# Tuning a minibinder against a 4'-phosphopantetheinyl transferase domain

The target, from a Terrabacteria group 4'-phosphopantetheinyl transferase domain-containing protein: MAARFAAKEAVMKALGVGLGNVRFREIEVTKDSSGRPSLTLHGTAAQLAADTGVRRWHLSLSHTSTVAEALVIAE

The starting minibinder, 77 residues long: FPIALVNGNGNPFMALSSSEPINAKRLSKKLKEIIEQLSEKELKRLKKQLESAREVKEEKIREGISEAISEIEKILQ

The two are predicted to dock like this:
Amino acid sequence: MAARFAAKEAVMKALGVGLGNVRFREIEVTKDSSGRPSLTLHGTAAQLAADTGVRRWHLSLSHTSTVAEALVIAE
Amino acid sequence: FPIALVNGNGNPFMALSSSEPINAKRLSKKLKEIIEQLSEKELKRLKKQLESAREVKEEKIREGISEAISEIEKILQ
């Protein structure tokens, strides 16, 4: 829960936007075929990423009961 | 607070969000986790962006970046 929130915040920061420009539901934290956390963007968030030239997202997450942390790289 | 790194062209390419103050070890660990999955072309590109962002004011972030660049260099050799 909190880790997904941190990931979405990181994506918005990397795109230079806030909630008024994109919605949290447009940034989806999923798992890839190896079971690792991954990102899928939808709607306006996807369009903005494409317009800025982002082709791929890389994500690293960590979470404890009190700490949530996400690093994203936009390529 | 999310923190973004901006490359030499002024484009954000990396961002970190955490409920705790970031330190070099945690940043380096997360970068290594991503680095281990990247292609050679992606590693070269990331290294360039990290090198252009190395003048970040926060020392702990600079240390994490430096460690990540070293790790990339080892992989590319």
């Amino acid at each position: 829960m909190a880790a997904r929130f941190a990931a979405k915040e990181a994506v918005m920061k990397a795109l230079g936007v806030g909630l008024g420009n994109v919605r949290f539901r447009e940034i989806e934290v999923t798992k890839d075929s190896s079971g690792r956390p991954s990102l899928t963007l939808h709607g306006t968030a996807a369009q903005l990423a494409a317009d800025t030239g982002v082709r791929r997202w890389h994500l690293s997450l960590s979470h404890t009961s009190t700490v949530a942390e996400a690093l994203v790289i936009a390529e | 607070f999310p923190i973004a790194l901006v490359n030499g062209n002024g484009n954000p390419f990396m961002a970190l969000s955490s409920s705790e103050p970031i330190n070099a070890k945690r940043l380096s660990k997360k970068l290594k986790e991503i680095i281990e999955q990247l292609s050679e072309k992606e590693l070269k590109r990331l290294k360039k962006q990290l090198e252009s962002a190395r003048e970040v004011k926060e020392e702990k972030i600079r240390e994490g970046i430096s460690e990540a660049i070293s790790e990339i260099e080892k992989i590319l050799q």

All structures and outcomes here are computed predictions, and none comes from an assay.

The site centres on a target strand running from A68 to E75. The binder's second strand pairs with it through backbone hydrogen bonds and also meets a target helix at A6, E9, A10, K13 and A14. The binder's first helix lies across the sheet, over target S60, E69 and L71, while its second reaches target R56 and E75.

Each mutant is built on, and compared with, the best design so far, which we call the template.

## 1. I3M

I3M — predicted call: no difference. Isoleucine and methionine both just graze target K13 from the binder's first strand, so there seems little to gain or lose. The starting design remains the template.

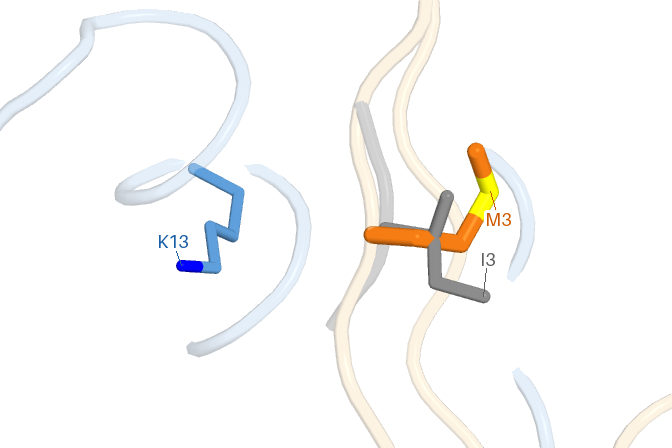
Binder I3M beside target K13, with the old side chain gray, the new one orange and target residues blue. Here and below, any dashes link polar atoms that lie close in one sampled model; the discussion ignores those that don't recur across predictions.

## 2. L46Q

Adding L46Q to the binder is expected to make binding weaker. The leucine, on the second helix, rests against target I73. Glutamine keeps that contact and adds a hydrogen bond to target E75, but this probably fails to repay the cost of putting an amide against a hydrophobic surface.

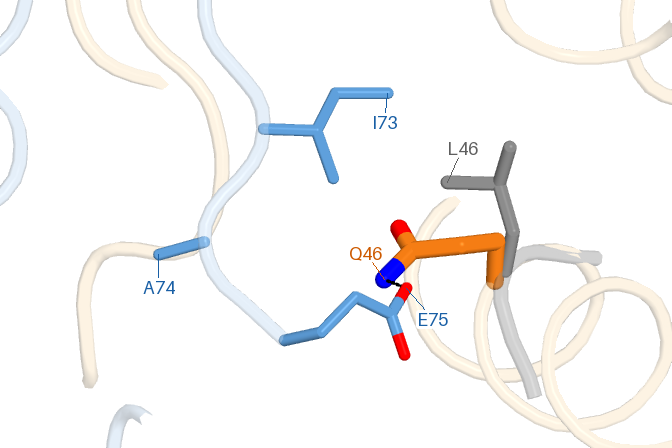
Binder L46Q with target I73, A74 and E75.

## 3. A4K and I34Q

A4K with I34Q versus the template, in predicted binding: a large advantage to the template. Binder A4 normally touches target K13, and I34 sits among target H58, L59, S60, L71 and I73. The mutant cannot be placed reliably. Losing that hydrophobic anchor is a plausible cause, though the bulkier lysine may contribute.

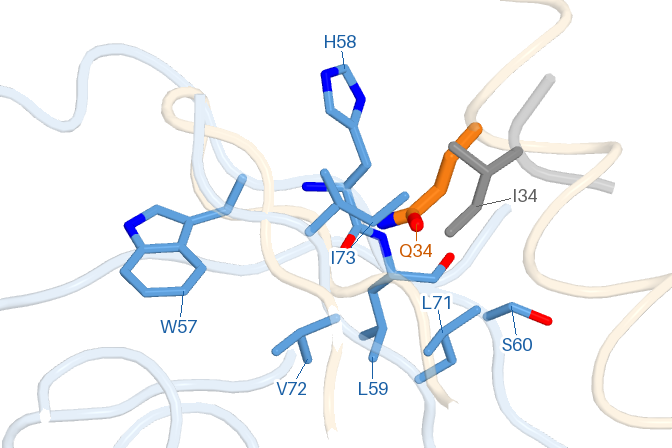
Binder I34Q, overlaid on the template's pose, among target H58, S60, L71 and I73.

## 4. S18K and L27I

S18K with L27I — predicted call: far worse. In the template, binder S18 hydrogen-bonds to target E69 from the pairing strand, and L27 meets target L71 from the first helix. The mutant docks differently, with K18 bonding to the backbone of target T52 and I27 finding no consistent partner. Either substitution could be responsible.

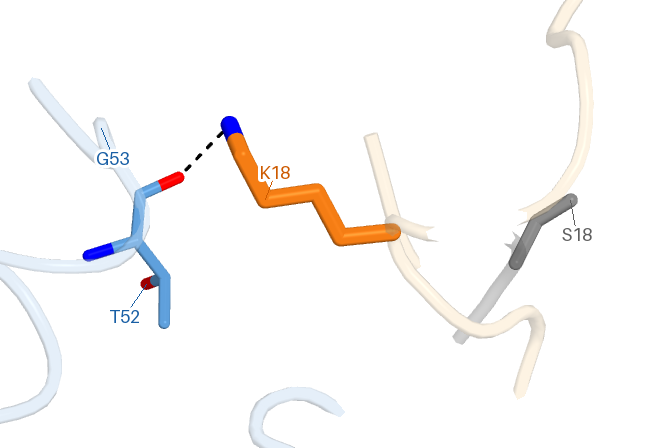
Binder S18K near target T52 and G53, with the old binder overlaid on the new pose.

## 5. P2R and A15V

Adding P2R and A15V is predicted to weaken binding greatly. Binder P2 lies against target K13, while A15 nestles among target A10, K13 and A14 and pairs with the backbone of V72. The mutant adopts another pose, where R2 bonds to the backbone of target A14 and A74, and V15 retains only K13. Valine may be too large for the alanine's space, but its effect is not isolated.

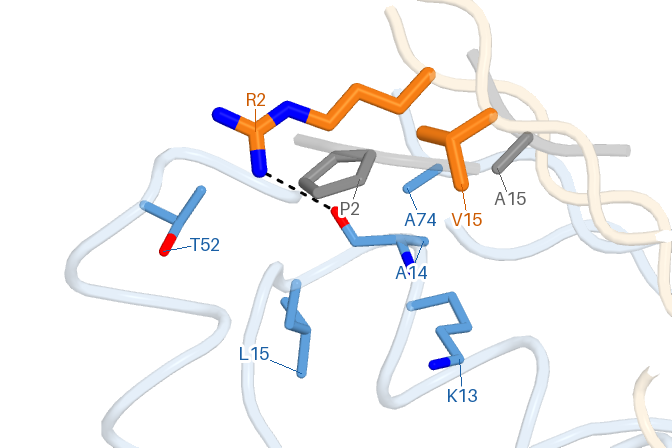
Binder A15V and P2R with target K13, A14 and A74, the old binder overlaid on the new pose.

## 6. K30V

K30V versus the template, in modelled binding: the template wins by a wide margin. From the first helix, the lysine stretches over the sheet, hydrogen-bonding to target S62 and forming a salt bridge with E69. Valine reaches only target L71, and binder L27 loses its own contact there. This single substitution suggests that the lysine's reach and charged tip matter greatly.

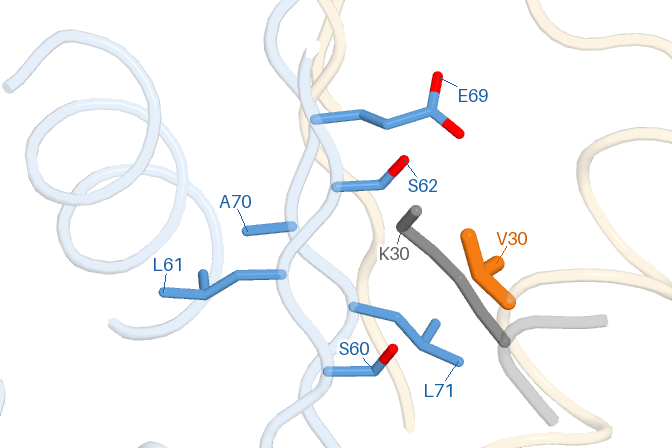
Binder K30V over target S60, S62, E69 and L71.

## 7. I3R and K30E

I3R with K30E — computed call: far worse. Neither new side chain holds onto the target, the pose shifts, and binder P2, P12 and L27 lose their contacts. Since I3 only brushed target K13, the likelier cause is replacing target E69's salt-bridge partner with a like charge.

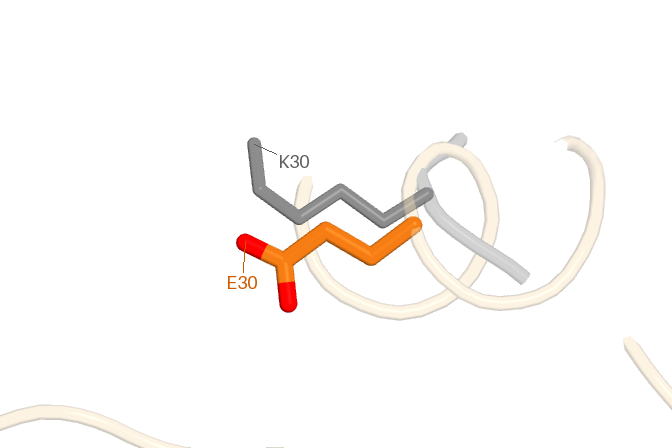
Binder K30E, with the old binder overlaid on the new pose and no target residue near enough to draw.

## 8. A4S and E42R

Adding A4S and E42R should leave predicted binding about the same, so neither is kept. Serine touches target K13 as alanine did. On the second helix, binder E42 forms a salt bridge with target R56 but sits close to the like-charged E75. Arginine reverses this, pairing with E75 while approaching R56, so each charge seems to bring both attraction and repulsion.

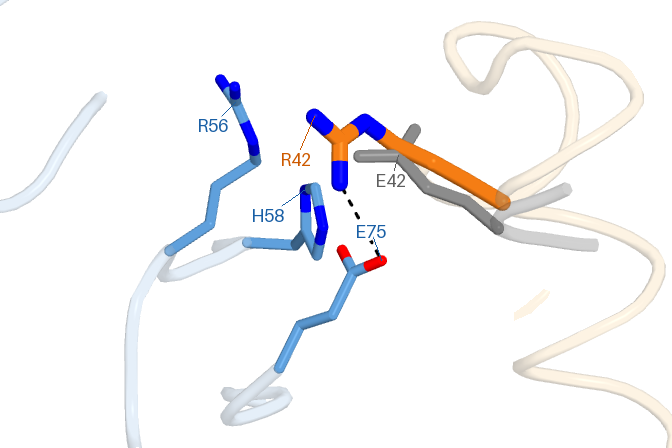
Binder E42R with target R56, H58 and E75.

## 9. L16G and K30D

L16G with K30D versus the template, in predicted binding: a large advantage to the template. No dependable pose emerges. Glycine removes a side chain that lay against target E69 and L71 and may loosen the pairing strand. Aspartate puts a negative charge where the lysine complemented E69. Both are plausible liabilities.

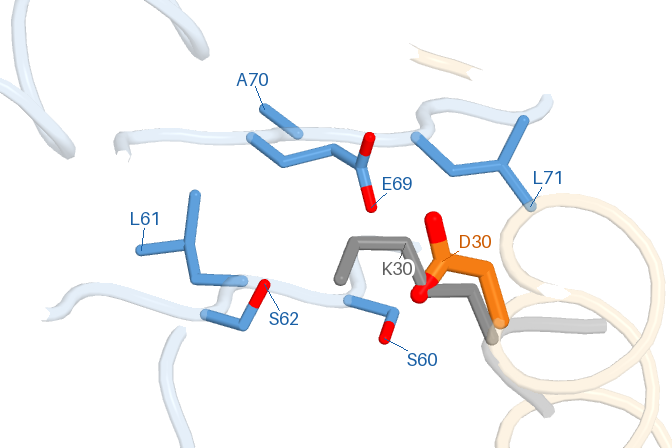
Binder K30D, overlaid on the template's pose, near target S62, E69 and L71.

## 10. S17H and Q37D

S17H with Q37D — predicted call: far worse. Binder S17 fits against target A6 and A10 and hydrogen-bonds to E9. Histidine preserves the strand pairing but gives up A10 and the bond to E9, perhaps because its ring is too bulky. On the first helix, D37 turns a contact with target R36 into a salt bridge, yet binder A4, R26 and L27 all lose packing.

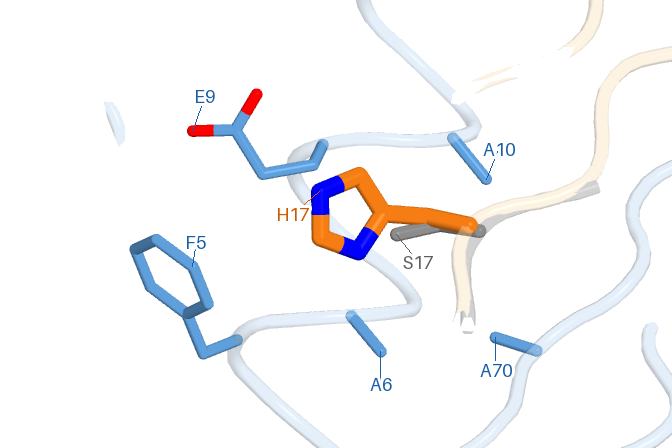
Binder S17H with target A6, E9, A10 and A70.

## 11. L16I and E42R

Adding L16I and E42R is expected to make binding tighter, and this mutant becomes the template. Binder I16 keeps the leucine's contact with target L71 but leaves E69, while R42 again trades a salt bridge with target R56 for one with E75. Because E42R gave only a tie alongside A4S, the strand preference of β-branched isoleucine is an appealing explanation, but neither substitution is tested alone here.

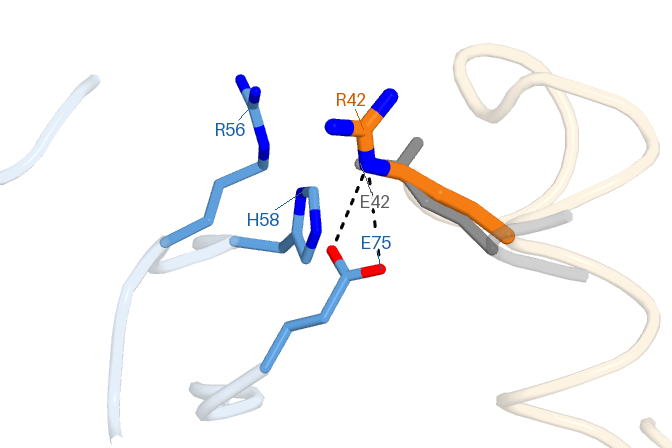
Binder E42R beside target R56, H58 and E75.

## 12. S18D

S18D versus the new template, in computed binding: the template is far ahead. The serine hydrogen-bonds to target E69, whereas the mutant has no trustworthy placement. Aspartate presumably repels that glutamate, right beside the paired strands.

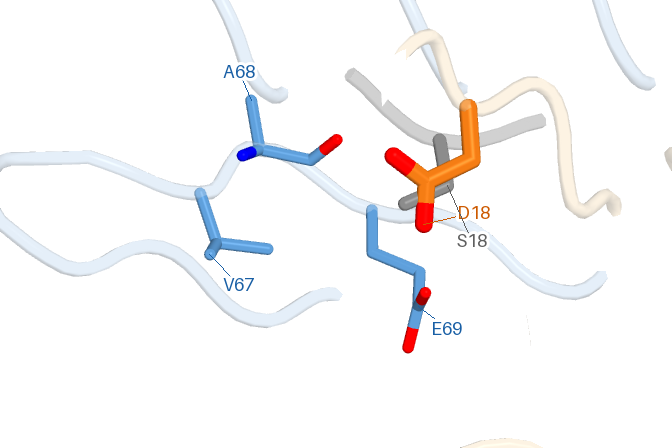
Binder S18D, overlaid on the template's pose, near target V67, A68 and E69.

## 13. S19G and R26K

S19G with R26K — predicted call: worse. In the loop after the pairing strand, glycine keeps the backbone bond to target A68 but lacks the serine's additional hydrogen bond. Binder K26 maintains the arginine's salt bridge with target E69, but binder K30 loses its own, and binder E20 comes near that same acid. The polar network appears to suffer, through either substitution or both.

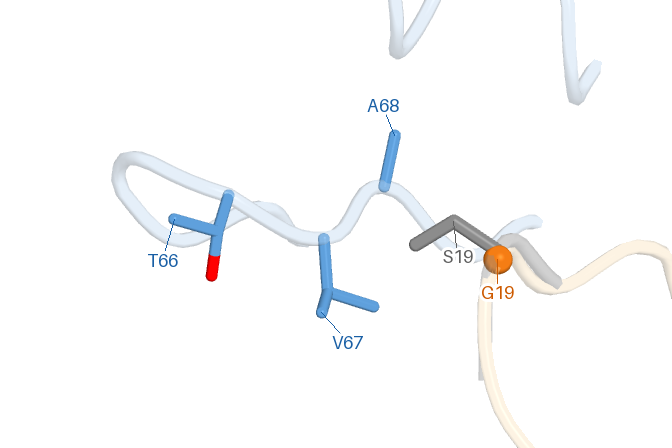
Binder S19G beside target T66, V67 and A68.

## 14. S17D and R26T

Adding S17D and R26T is predicted to make binding much weaker. Binder D17 loses the serine's contact with target A10 and its hydrogen bond to E9, which aspartate would tend to repel. T26 scarcely reaches target E69, and the salt bridges from binder positions 26 and 30 both disappear. Damage on either side of the strand could account for the result.

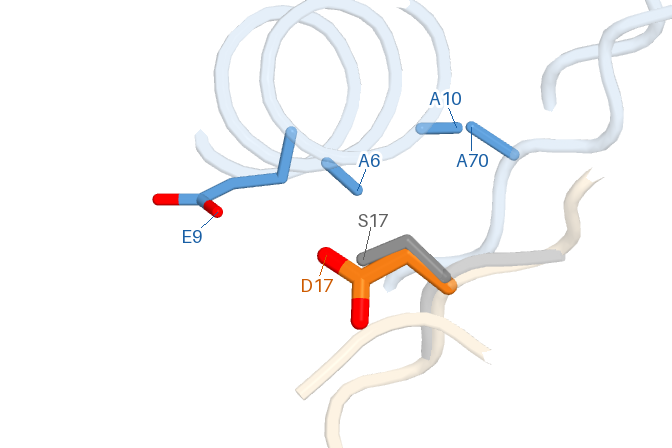
Binder S17D with target A6, E9, A10 and A70.

## 15. L38I and R45K

L38I with R45K versus the template, in predicted binding: a tie, so the template stands. In the loop between the binder's helices, isoleucine meets target H58 as leucine did. K45 lacks the arginine's salt bridge with target E75 and lies near the like-charged R55. A new hydrogen bond from binder R42 to target H58 may compensate.

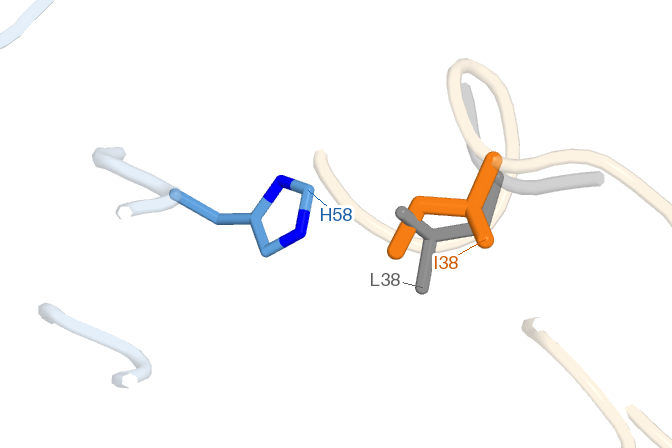
Binder L38I against target H58.

## 16. R42Q

R42Q — predicted call: better, and the substitution is kept. Glutamine replaces the salt bridge to target E75 with a hydrogen bond and removes the positive charge beside target R56. A neutral amide probably suits this spot because it escapes the repulsion that glutamate and arginine each encounter.

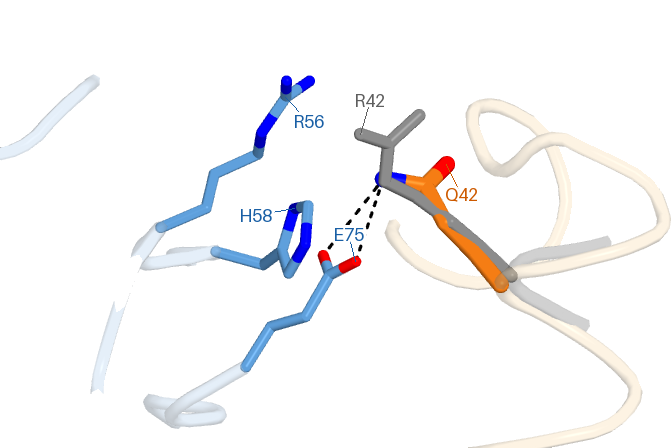
Binder R42Q with target R56, H58 and E75.

## The final design

The best design is mutant 16, which differs from the start by L16I and E42Q. It is predicted to bind far better than the starting design, and its interface is modelled with confidence. Binder I16 is no longer among the clear target contacts, so direct packing does not readily explain any benefit from it.

Its sequence: FPIALVNGNGNPFMAISSSEPINAKRLSKKLKEIIEQLSEKQLKRLKKQLESAREVKEEKIREGISEAISEIEKILQ

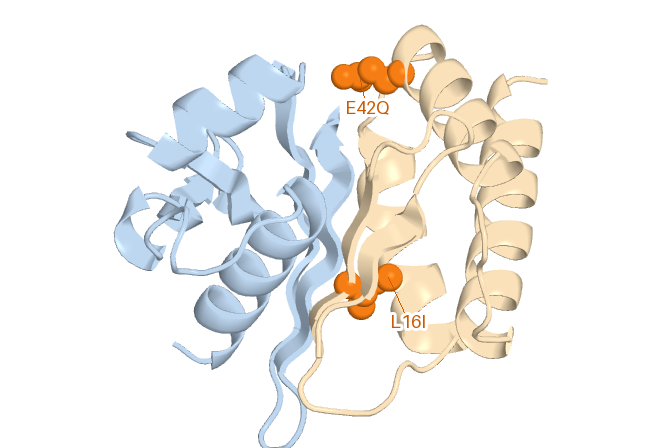
The final complex, with the target pale blue, the binder pale orange and the changed side chains, I16 and Q42, as orange spheres.

## What this target wants

The predictions favor a binder strand paired with the backbone of target A68, A70, V72 and A74. Small residues, binder A15 and S17, face the target helix, and mutants carrying larger ones there fare much worse, although always with a second substitution. Isoleucine is a good choice at binder position 16.

Around target E69, the models prefer positive charges and hydrogen-bond donors: binder K30, S18 and R26. The evidence is firmest for K30 and S18, where single substitutions are very costly. Avoid shortening the lysine or placing acids near target E69 or E9.

Over target L71 and I73, the favored surface is hydrophobic, supplied by binder M14, L27, L31, I34 and L46. Glutamine is unfavorable at 46 and possibly at 34. At binder position 42, however, between the opposite charges of target R56 and E75, the predictions favor neutral, hydrogen-bonding glutamine over a charged side chain.